# Reading a helical binder against a BTB-domain protein, one mutation at a time

## The two sequences

The target is a BTB domain-containing protein from the fungus *Aureobasidium pullulans*, and the sequence shown may be one domain of it. BTB domains are widely known as protein–protein interaction modules. The binder is a designed miniprotein of 64 residues.

Target: MESANDLTARLYNDSAKWSDIIIKYGEHQIHAHKAILVQQSGHFLTAFTTLLPVSSSPIIDLGDDDDPRLLTWILQYIYRHGTLHDYFSNMKTSNPQMSMEQLIDLFELADKYDVEVLREYIDRAFYRLATHHLDAFRANSKHQNTLYECIARTCGSGALQAADNRLQSTVIQLCCEYCRPLFRDWRFLQTI

Starting binder: MSKKELEEIDQNPELTEELVSNLAQVFKKNPKLGILLAKASIQMSKKYPKARKRLEAFLKEITS

The predicted pose of the binder on its target:
């Protein structure tokens, strides 16, 4: 199955083995394990620590406000299920699995669910991918509209409202590292 | 900014003023971002005293 200890990965959505809670979001139901969830998520640690022992509901409904694909990725990450953990471990920019926009989306959700190790991996992946785009921009002088929008999204007037500011700090560092080509490009100034 | 770019800026007051002018334009558009970039630029300039001194003066001006 997996190359590491695979029991956790095999327990993903396993209703037959030790599941003690159902997570609902959108049209999804995941048979889950409180002990596994709390290992990676401060959100679930807090939620399950503050629940009364006599709570009758084995169901936690995360609601419909979050993108269910991103929630699935968070839960799969927590369980080490699927390829997401391998993607972040490799951190290859030449064969990216996620766009910069998707990394920002996932970071926001990882911040909401307090999955700190995932936030660190997303930040590293974003840095490598953004550096790849900035190196190409510097070499070719071609504007990078998607990159500018991602910079504005993390640092602009409508900036990311995450409690963890490491992604914003990474963007600031990149802007300083590439300031000469960026600050001379009128499209950058219009986007921020 | 690379080490080469920072050395060039530190040795040439005109390039330092260009950087400060660009930072001022960023500050005008987004004051929070402008302050953050000024602070980060000062940190990157620790070994480049002329550029650092000018950037510190700029930061003091926009935060006073």
């Amino acid at each position: 199955m997996e190359s590491a200890n695979d029991l956790t990965a095999r327990l993903y959505n396993d209703s037959a083995k030790w599941s003690d809670i159902i997570i609902k979001y959108g049209e999804h139901q995941i048979h889950a394990h409180k002990a596994i969830l709390v290992q990676q998520s401060g959100h679930f640690l807090t939620a399950f620590t503050t629940l009364l022992p006599v709570s009758s509901s084995p169901i936690i409904d995360l609601g419909d406000d979050d993108d269910p694909r991103l929630l699935t990725w968070i839960l799969q990450y927590i369980y080490r299920h699927g390829t997401l953990h391998d993607y972040f471990s490799n951190m290859k920019t030449s064969n990216p699995q996620m766009s910069m926009e998707q990394l920002i989306d996932l970071f926001e959700l990882a911040d909401k669910y307090d999955v700190e190790v995932l936030r660190e991996y997303i930040d590293r992946a974003f840095y490598r991918l953004a550096t790849h785009h900035l190196d190409a921009f510097r070499a070719n002088s071609k504007h990078q509209n998607t990159l500018y929008e991602c910079i504005a999204r993390t640092c602009g007037s409508g900036a990311l409202q995450a409690a963890d500011n490491r992604l914003q700090s990474t963007v600031i560092q990149l802007c300083c590292e590439y300031c000469r080509p960026l600050f001379r490009d009128w499209r950058f100034l219009q986007t921020i | 900014m690379s080490k080469k770019e920072l050395e060039e800026i530190d040795q040439n007051p005109e390039l330092t003023e260009e950087l400060v002018s660009n930072l001022a334009q960023v500050f005008k558009k987004n004051p929070k971002l402008g302050i953050l970039l000024a602070k980060a630029s000062i940190q990157m300039s620790k070994k480049y005293p002329k550029a650092r001194k000018r950037l510190e003066a700029f930061l003091k001006e926009i935060t006073s």

Every structure and every verdict on binding below was computed, and none was measured in a laboratory.

## The site on the target

The binder sat against the target's C-terminal helices. Much of this surface is greasy: C155, I172, C175, C176, C179, F183, F188, L189 and I192. Charged residues lie among them, notably E177, R180 and R184, with polar Q168 close by.

In the starting model, the binder's helix 2 placed N22, L23 and V26 against the target's F183, while E18 formed a salt bridge with R184. On helix 3, L33 rested on C155 and I192, L36 and L37 on I172, and M44 on C176. At the binder's N-terminus, the backbone of M1 hydrogen-bonded to the backbone of the target's C176 and E177.

## Helix 1, helix 2 and the start of helix 3

Trial 1 combined E5Q on helix 1 with Q25Y on helix 2. Predicted binding was weaker than the starting design's, so neither mutation was kept. Binder E5 had made only light contact with the target's E177 and R180, and Q25 had just reached L189. The new side chains could not be placed reliably, so the contacts explain little. One possible factor is that neutral glutamine gave up the attraction between a negative charge and R180.

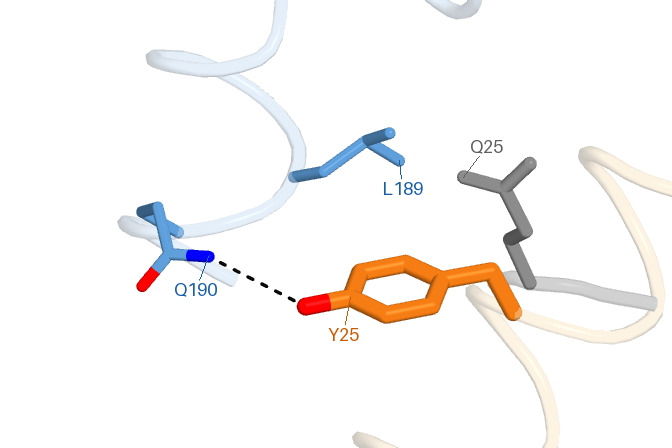
Q25Y on the binder, with the target's L189 and Q190; the old side chain is gray, the new one orange and the target's residues blue. Here and below, any dashes link polar atoms that lie close in one sampled model; the text goes by what most predictions agree on, which may be fewer bonds.

Trial 2 paired L15M on helix 2 with L33F on helix 3. The modelled interaction got stronger, and both mutations were carried forward. M15 kept the same faint contact with the target's R180 that L15 had made. F33 held on to C155 and I192 and added I172 and F188. The broader aromatic ring probably covered more of this greasy patch, though the pair alone cannot show how the benefit was divided.

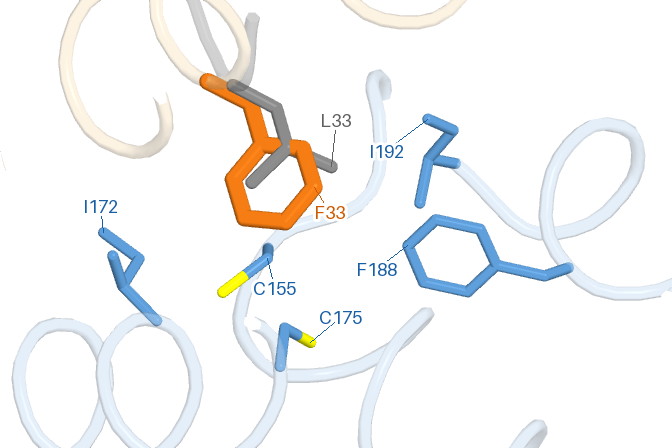
L33F on the binder, with the target's C155, I172, C175, F188 and I192.

Trial 3 joined N22R on helix 2 to L37K on helix 3. The pair was predicted to be severely damaging and was dropped. In the best design so far, N22 lay on the target's F183, and L37 on C175, C176 and F183. Neither replacement had a dependable position in the model. A likely contributor is the positive charge that lysine would bring to a greasy spot, but the two mutations were not separated.

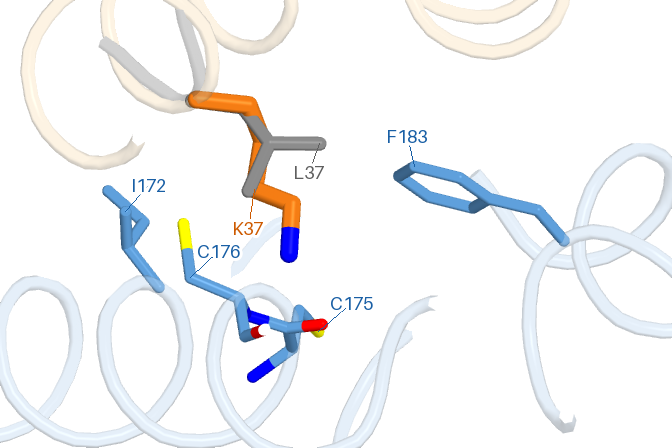
L37K on the binder, laid onto the earlier design's pose, with the target's I172, C175, C176 and F183.

## Helix 3 and the outer edge of helix 2

Trial 4 made a single mutation, L36Q, on helix 3. It was predicted to be helpful, and Q36 joined the best design so far. L36 had rested on the target's I172; Q36 kept that contact and added a hydrogen bond to Q168. Glutamine may suit this position because it can serve a polar neighbor while its carbon chain still touches a greasy one.

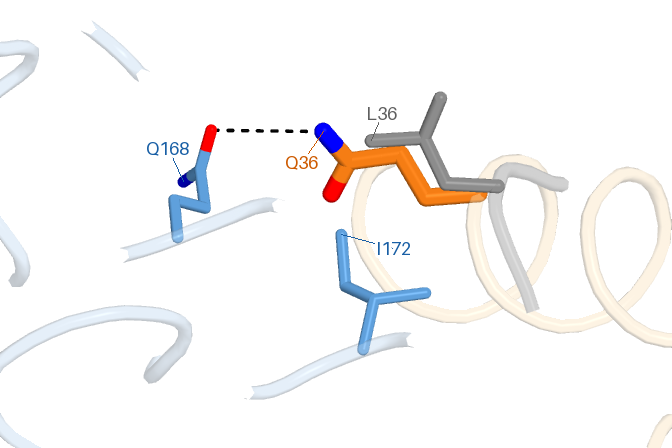
L36Q on the binder, with the target's Q168 and I172.

Trial 5 tested F33L alone, on helix 3. Predicted affinity fell sharply, and F33 stayed. L33 still met the target's C155 and I192 but lost I172 and F188. The binder's L37 also left C176, while E18 gained a salt bridge with R184 that did not make up the difference. Leucine was probably too small to cover the patch that phenylalanine had filled.

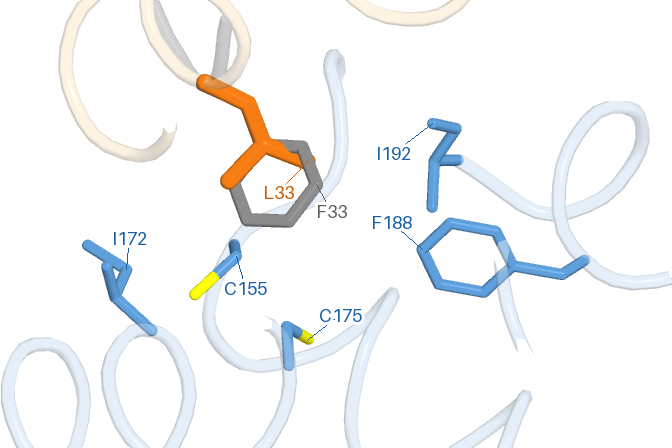
F33L on the binder, with the target's C155, I172, C175, F188 and I192.

Trial 6 changed helix 2 with Q25G alone. The mutation was predicted to be harmful, and Q25 was retained. Q25 had rested on the target's L189, whereas G25 made no lasting contact with the target. Elsewhere, binder E18 gained its salt bridge with R184, and L37 moved from C175 and C176 to I172. The simplest inference is that glycine has no side chain with which to reach L189.

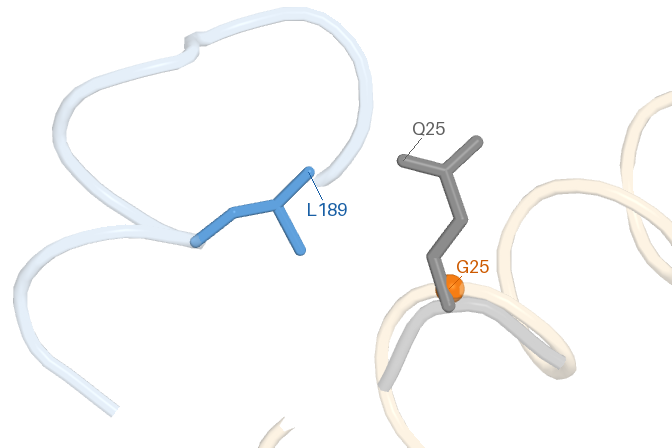
Q25G on the binder, with the target's L189.

Trial 7 put K32R and F33L together at the start of helix 3. The modelled interaction became much weaker, and both were rejected. R32 preserved the hydrogen bond that K32 had made to the target's Q161. L33 again lost I172 and F188, and the binder's L37 let go of C175 and C176. The smaller side chain at position 33 is the likelier source of the loss, since F33L had been damaging by itself.

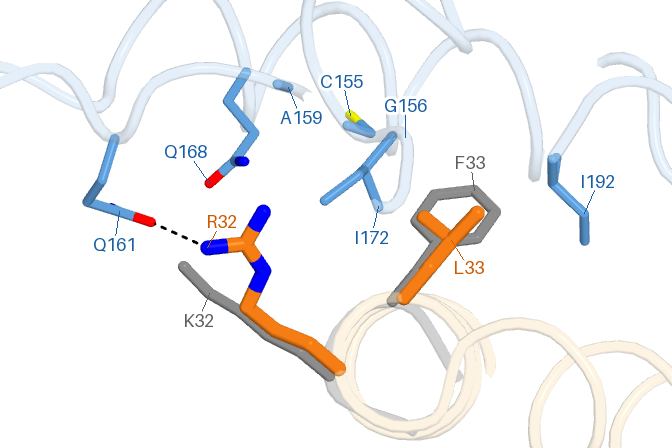
K32R and F33L on the binder, with the target's C155, G156, A159, Q161, Q168, I172 and I192.

Trial 8 brought F33L together with L37F, one helical turn apart on helix 3. Predicted binding was weaker, and the best design so far was unchanged. F37 touched the target's I172, C175, F183 and F188, while L33 kept C155, I172 and I192. In return, binder N30 lost its side-chain hydrogen bond to the backbone of C155, and Q36 lost its bond to Q168. Moving the aromatic ring to position 37 seemingly did not replace what F33 had provided.

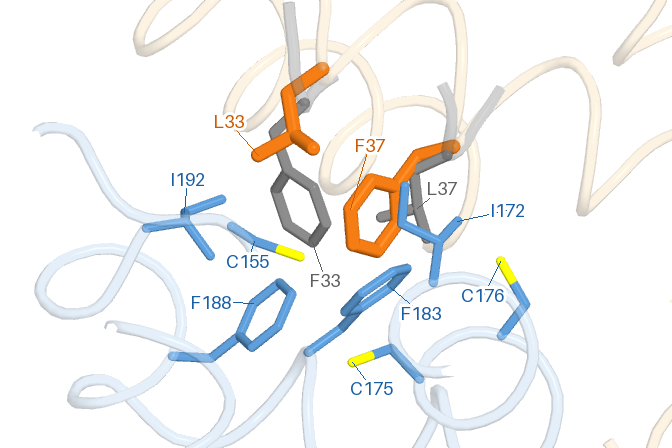
F33L and L37F on the binder, with the target's C155, I172, C175, C176, F183, F188 and I192.

## The N-terminus, helix 1 and the facing side of helix 3

Trial 9 coupled M1Q at the N-terminus with Q36F on helix 3. Predicted affinity dropped steeply, and the pair was discarded. M1 had joined its backbone to that of the target's C176 and E177 and rested its side chain on C179; Q36 had served Q168 and I172. No trustworthy placement emerged for either new residue. Phenylalanine cannot make the side-chain hydrogen bond that glutamine made, which may have contributed, but the trial cannot assign blame.

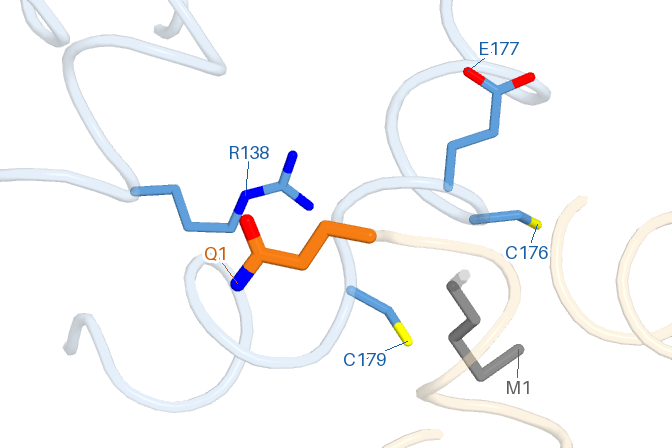
M1Q on the binder, laid onto the earlier design's pose, with the target's R138, C176, E177 and C179.

Trial 10 united E5R on helix 1 with A40E on helix 3. The combination was predicted to be highly damaging, and neither mutation was adopted. R5 still lay against the target's R180, and E40 gained contact with I172, Q173 and C176. However, binder E8 lost its salt bridge with R180, and Q36 lost its bond to Q168. Two like charges at R5 and R180 would be expected to repel, though the share due to A40E is unknown.

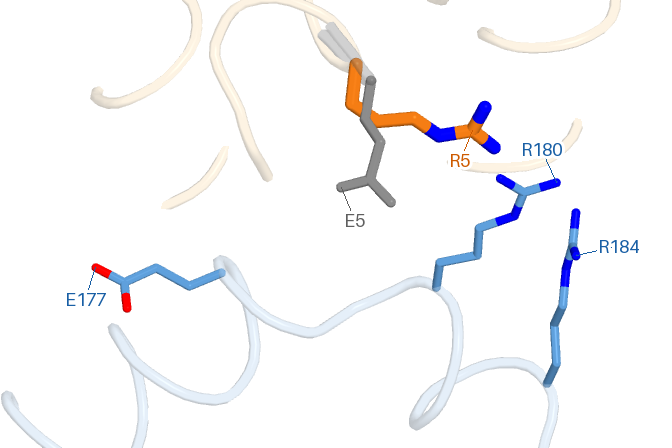
E5R on the binder, with the target's E177, R180 and R184.

## Position 33 on helix 3

Trial 11 replaced the same helix 3 phenylalanine with tryptophan, F33W. The modelled interaction weakened greatly, and F33 remained. F33 had touched the target's C155, I172, F188 and I192, but W33 had no settled position. Tryptophan is aromatic too, so its larger size may have been the problem.

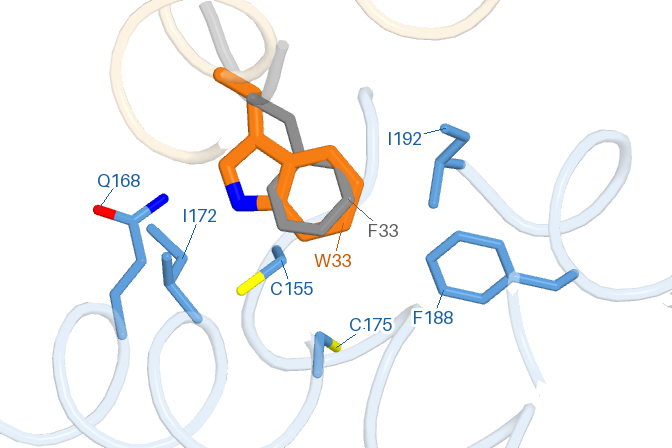
F33W on the binder, with the target's C155, Q168, I172, C175, F188 and I192.

Trial 12 tried histidine there, F33H. This was predicted to be very harmful, and the best design so far kept F33. The model again gave no secure placement for the new side chain among C155, I172, F188 and I192 of the target. Histidine is more polar than phenylalanine, which probably fits poorly with such greasy neighbors.

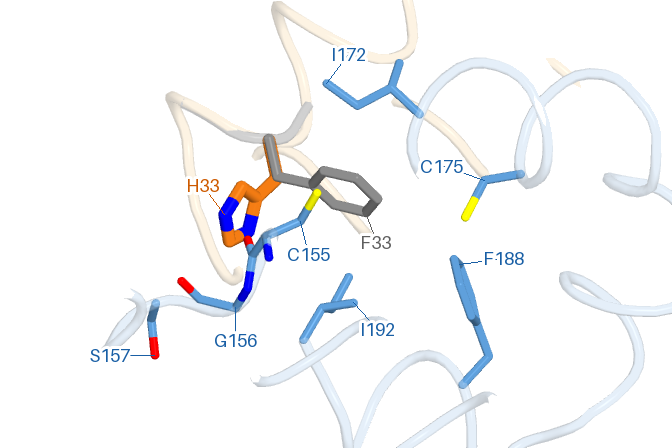
F33H on the binder, laid onto the earlier design's pose, with the target's C155, G156, S157, I172, C175, F188 and I192.

## The later turns of helix 3

Trial 13 combined Q36L with M44S, both on helix 3. Predicted binding was weaker, so Q36 and M44 were kept. L36 still touched the target's I172 but lost the hydrogen bond to Q168. M44 had covered C176 and E177, while S44 only grazed C176. Serine's short, polar side chain probably gave poorer cover, but the two changes cannot be weighed separately.

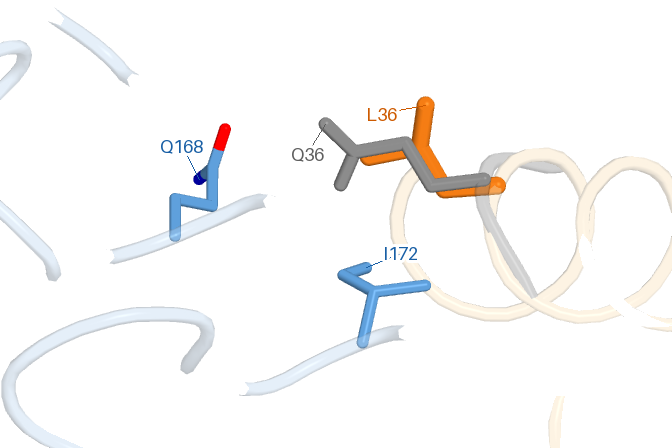
Q36L on the binder, with the target's Q168 and I172.

Trial 14 introduced S41L, alone, on helix 3. It was predicted to be advantageous, and L41 entered the best design so far. S41 had made only slight contact with the target's C176, whereas L41 rested firmly on it. Binder M1 also reached R180, and L37 shifted from C175 and C176 to I172. Q36 lost its hydrogen bond to Q168, yet the overall prediction improved. The larger, greasy side chain probably covered C176 better.

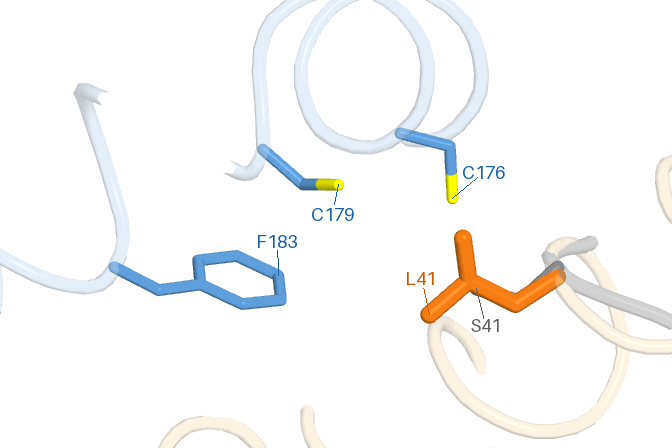
S41L on the binder, with the target's C176, C179 and F183.

## Helix 2, helix 1 and position 33 again

Trial 15 paired L23V with Q25P on helix 2. Predicted affinity fell heavily, and both were turned down. V23 stayed against the target's F183, but P25 lost L189. Binder K29 gained side-chain hydrogen bonds to the backbone of L189 and Q190, while L19 lost F183 and N30 lost its bond to the backbone of I192. Proline tends to disrupt helices, a plausible cause here, though L23V may also have played a part.

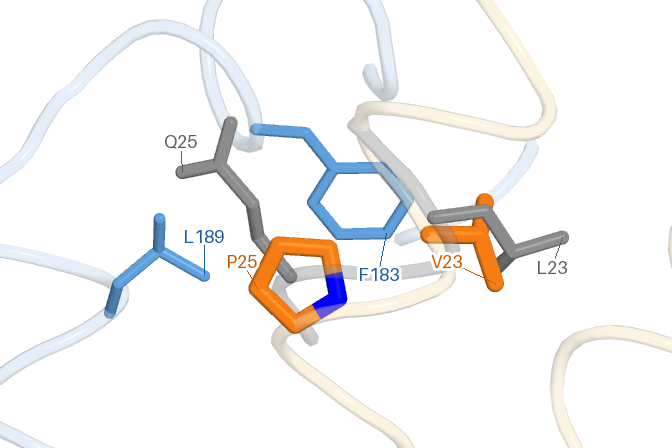
L23V and Q25P on the binder, with the target's F183 and L189.

Trial 16 set E5K on helix 1 alongside F33Y on helix 3. The pair was predicted to be strongly damaging, and E5 and F33 stayed. E5 had made slight contact with the target's R180, and F33 had covered C155, I172, F188 and I192. Neither new side chain could be positioned with confidence. Tyrosine's added hydroxyl may be unwelcome in that greasy patch, but lysine near R180 could also have hurt.

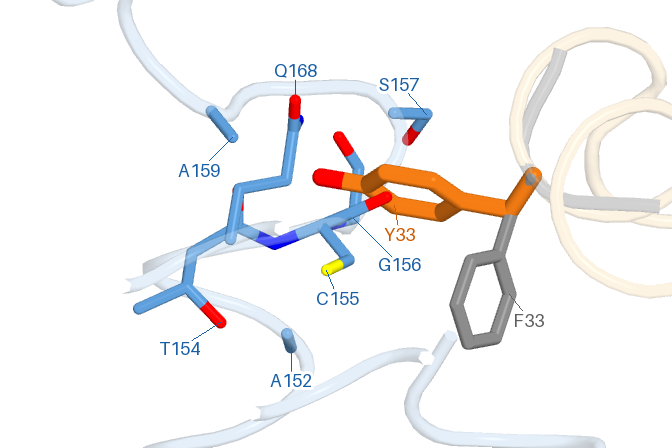
F33Y on the binder, laid onto the earlier design's pose, with the target's A152, T154, C155, G156, S157, A159 and Q168.

## The finished interface

The overall best was the design from trial 14, carrying L15M, L33F, L36Q and S41L. Its predicted binding was far stronger than the starting design's, and its modelled interface was confident.

Final binder: MSKKELEEIDQNPEMTEELVSNLAQVFKKNPKFGIQLAKALIQMSKKYPKARKRLEAFLKEITS

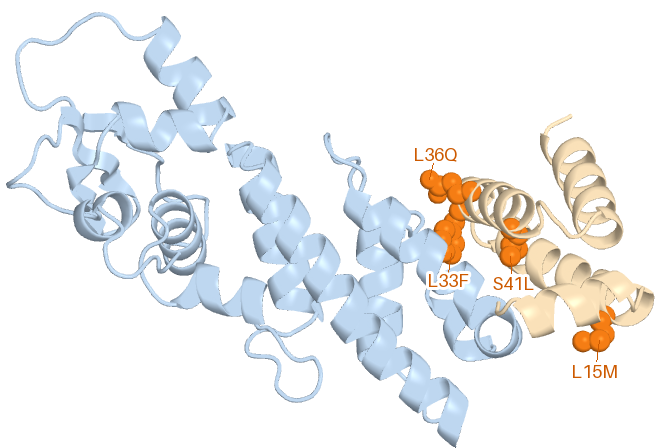
The whole final complex, with the target pale blue, the binder pale orange and the side chains that differ from the start shown as orange spheres.

## What this target wants from a binder

The predictions favor phenylalanine at binder position 33, against the target's C155, I172, F188 and I192. Leucine, tryptophan and histidine each fared far worse there alone; tyrosine also failed, but alongside E5K. The patch seems to want an aromatic side chain that is neither larger nor more polar.

Further along helix 3, greasy side chains were favored near I172 and C176: L37, L41 and M44. The gain from L41 was isolated, while the warnings against lysine or phenylalanine at 37 and serine at 44 came from paired mutations. Glutamine at 36 was better than leucine when tested alone, but its hydrogen bond to Q168 was absent from the final model, so that bond may not be the whole reason.

On helix 2, L19, N22, L23 and V26 gathered around F183, and Q25 covered L189. Glycine at 25 was harmful by itself; tyrosine and proline failed only in company. At the N-terminus, M1 contributed backbone hydrogen bonds to C176 and E177.

Acidic residues suited the target's arginines: E8 paired with R180 and E18 with R184. Basic residues at position 5, near R180, appeared only in failing pairs, so avoiding them is sensible but unproven. The E18 salt bridge also appeared in several weaker variants, a sign that it could not compensate for losses in the greasy core. The effect of L15M was never isolated.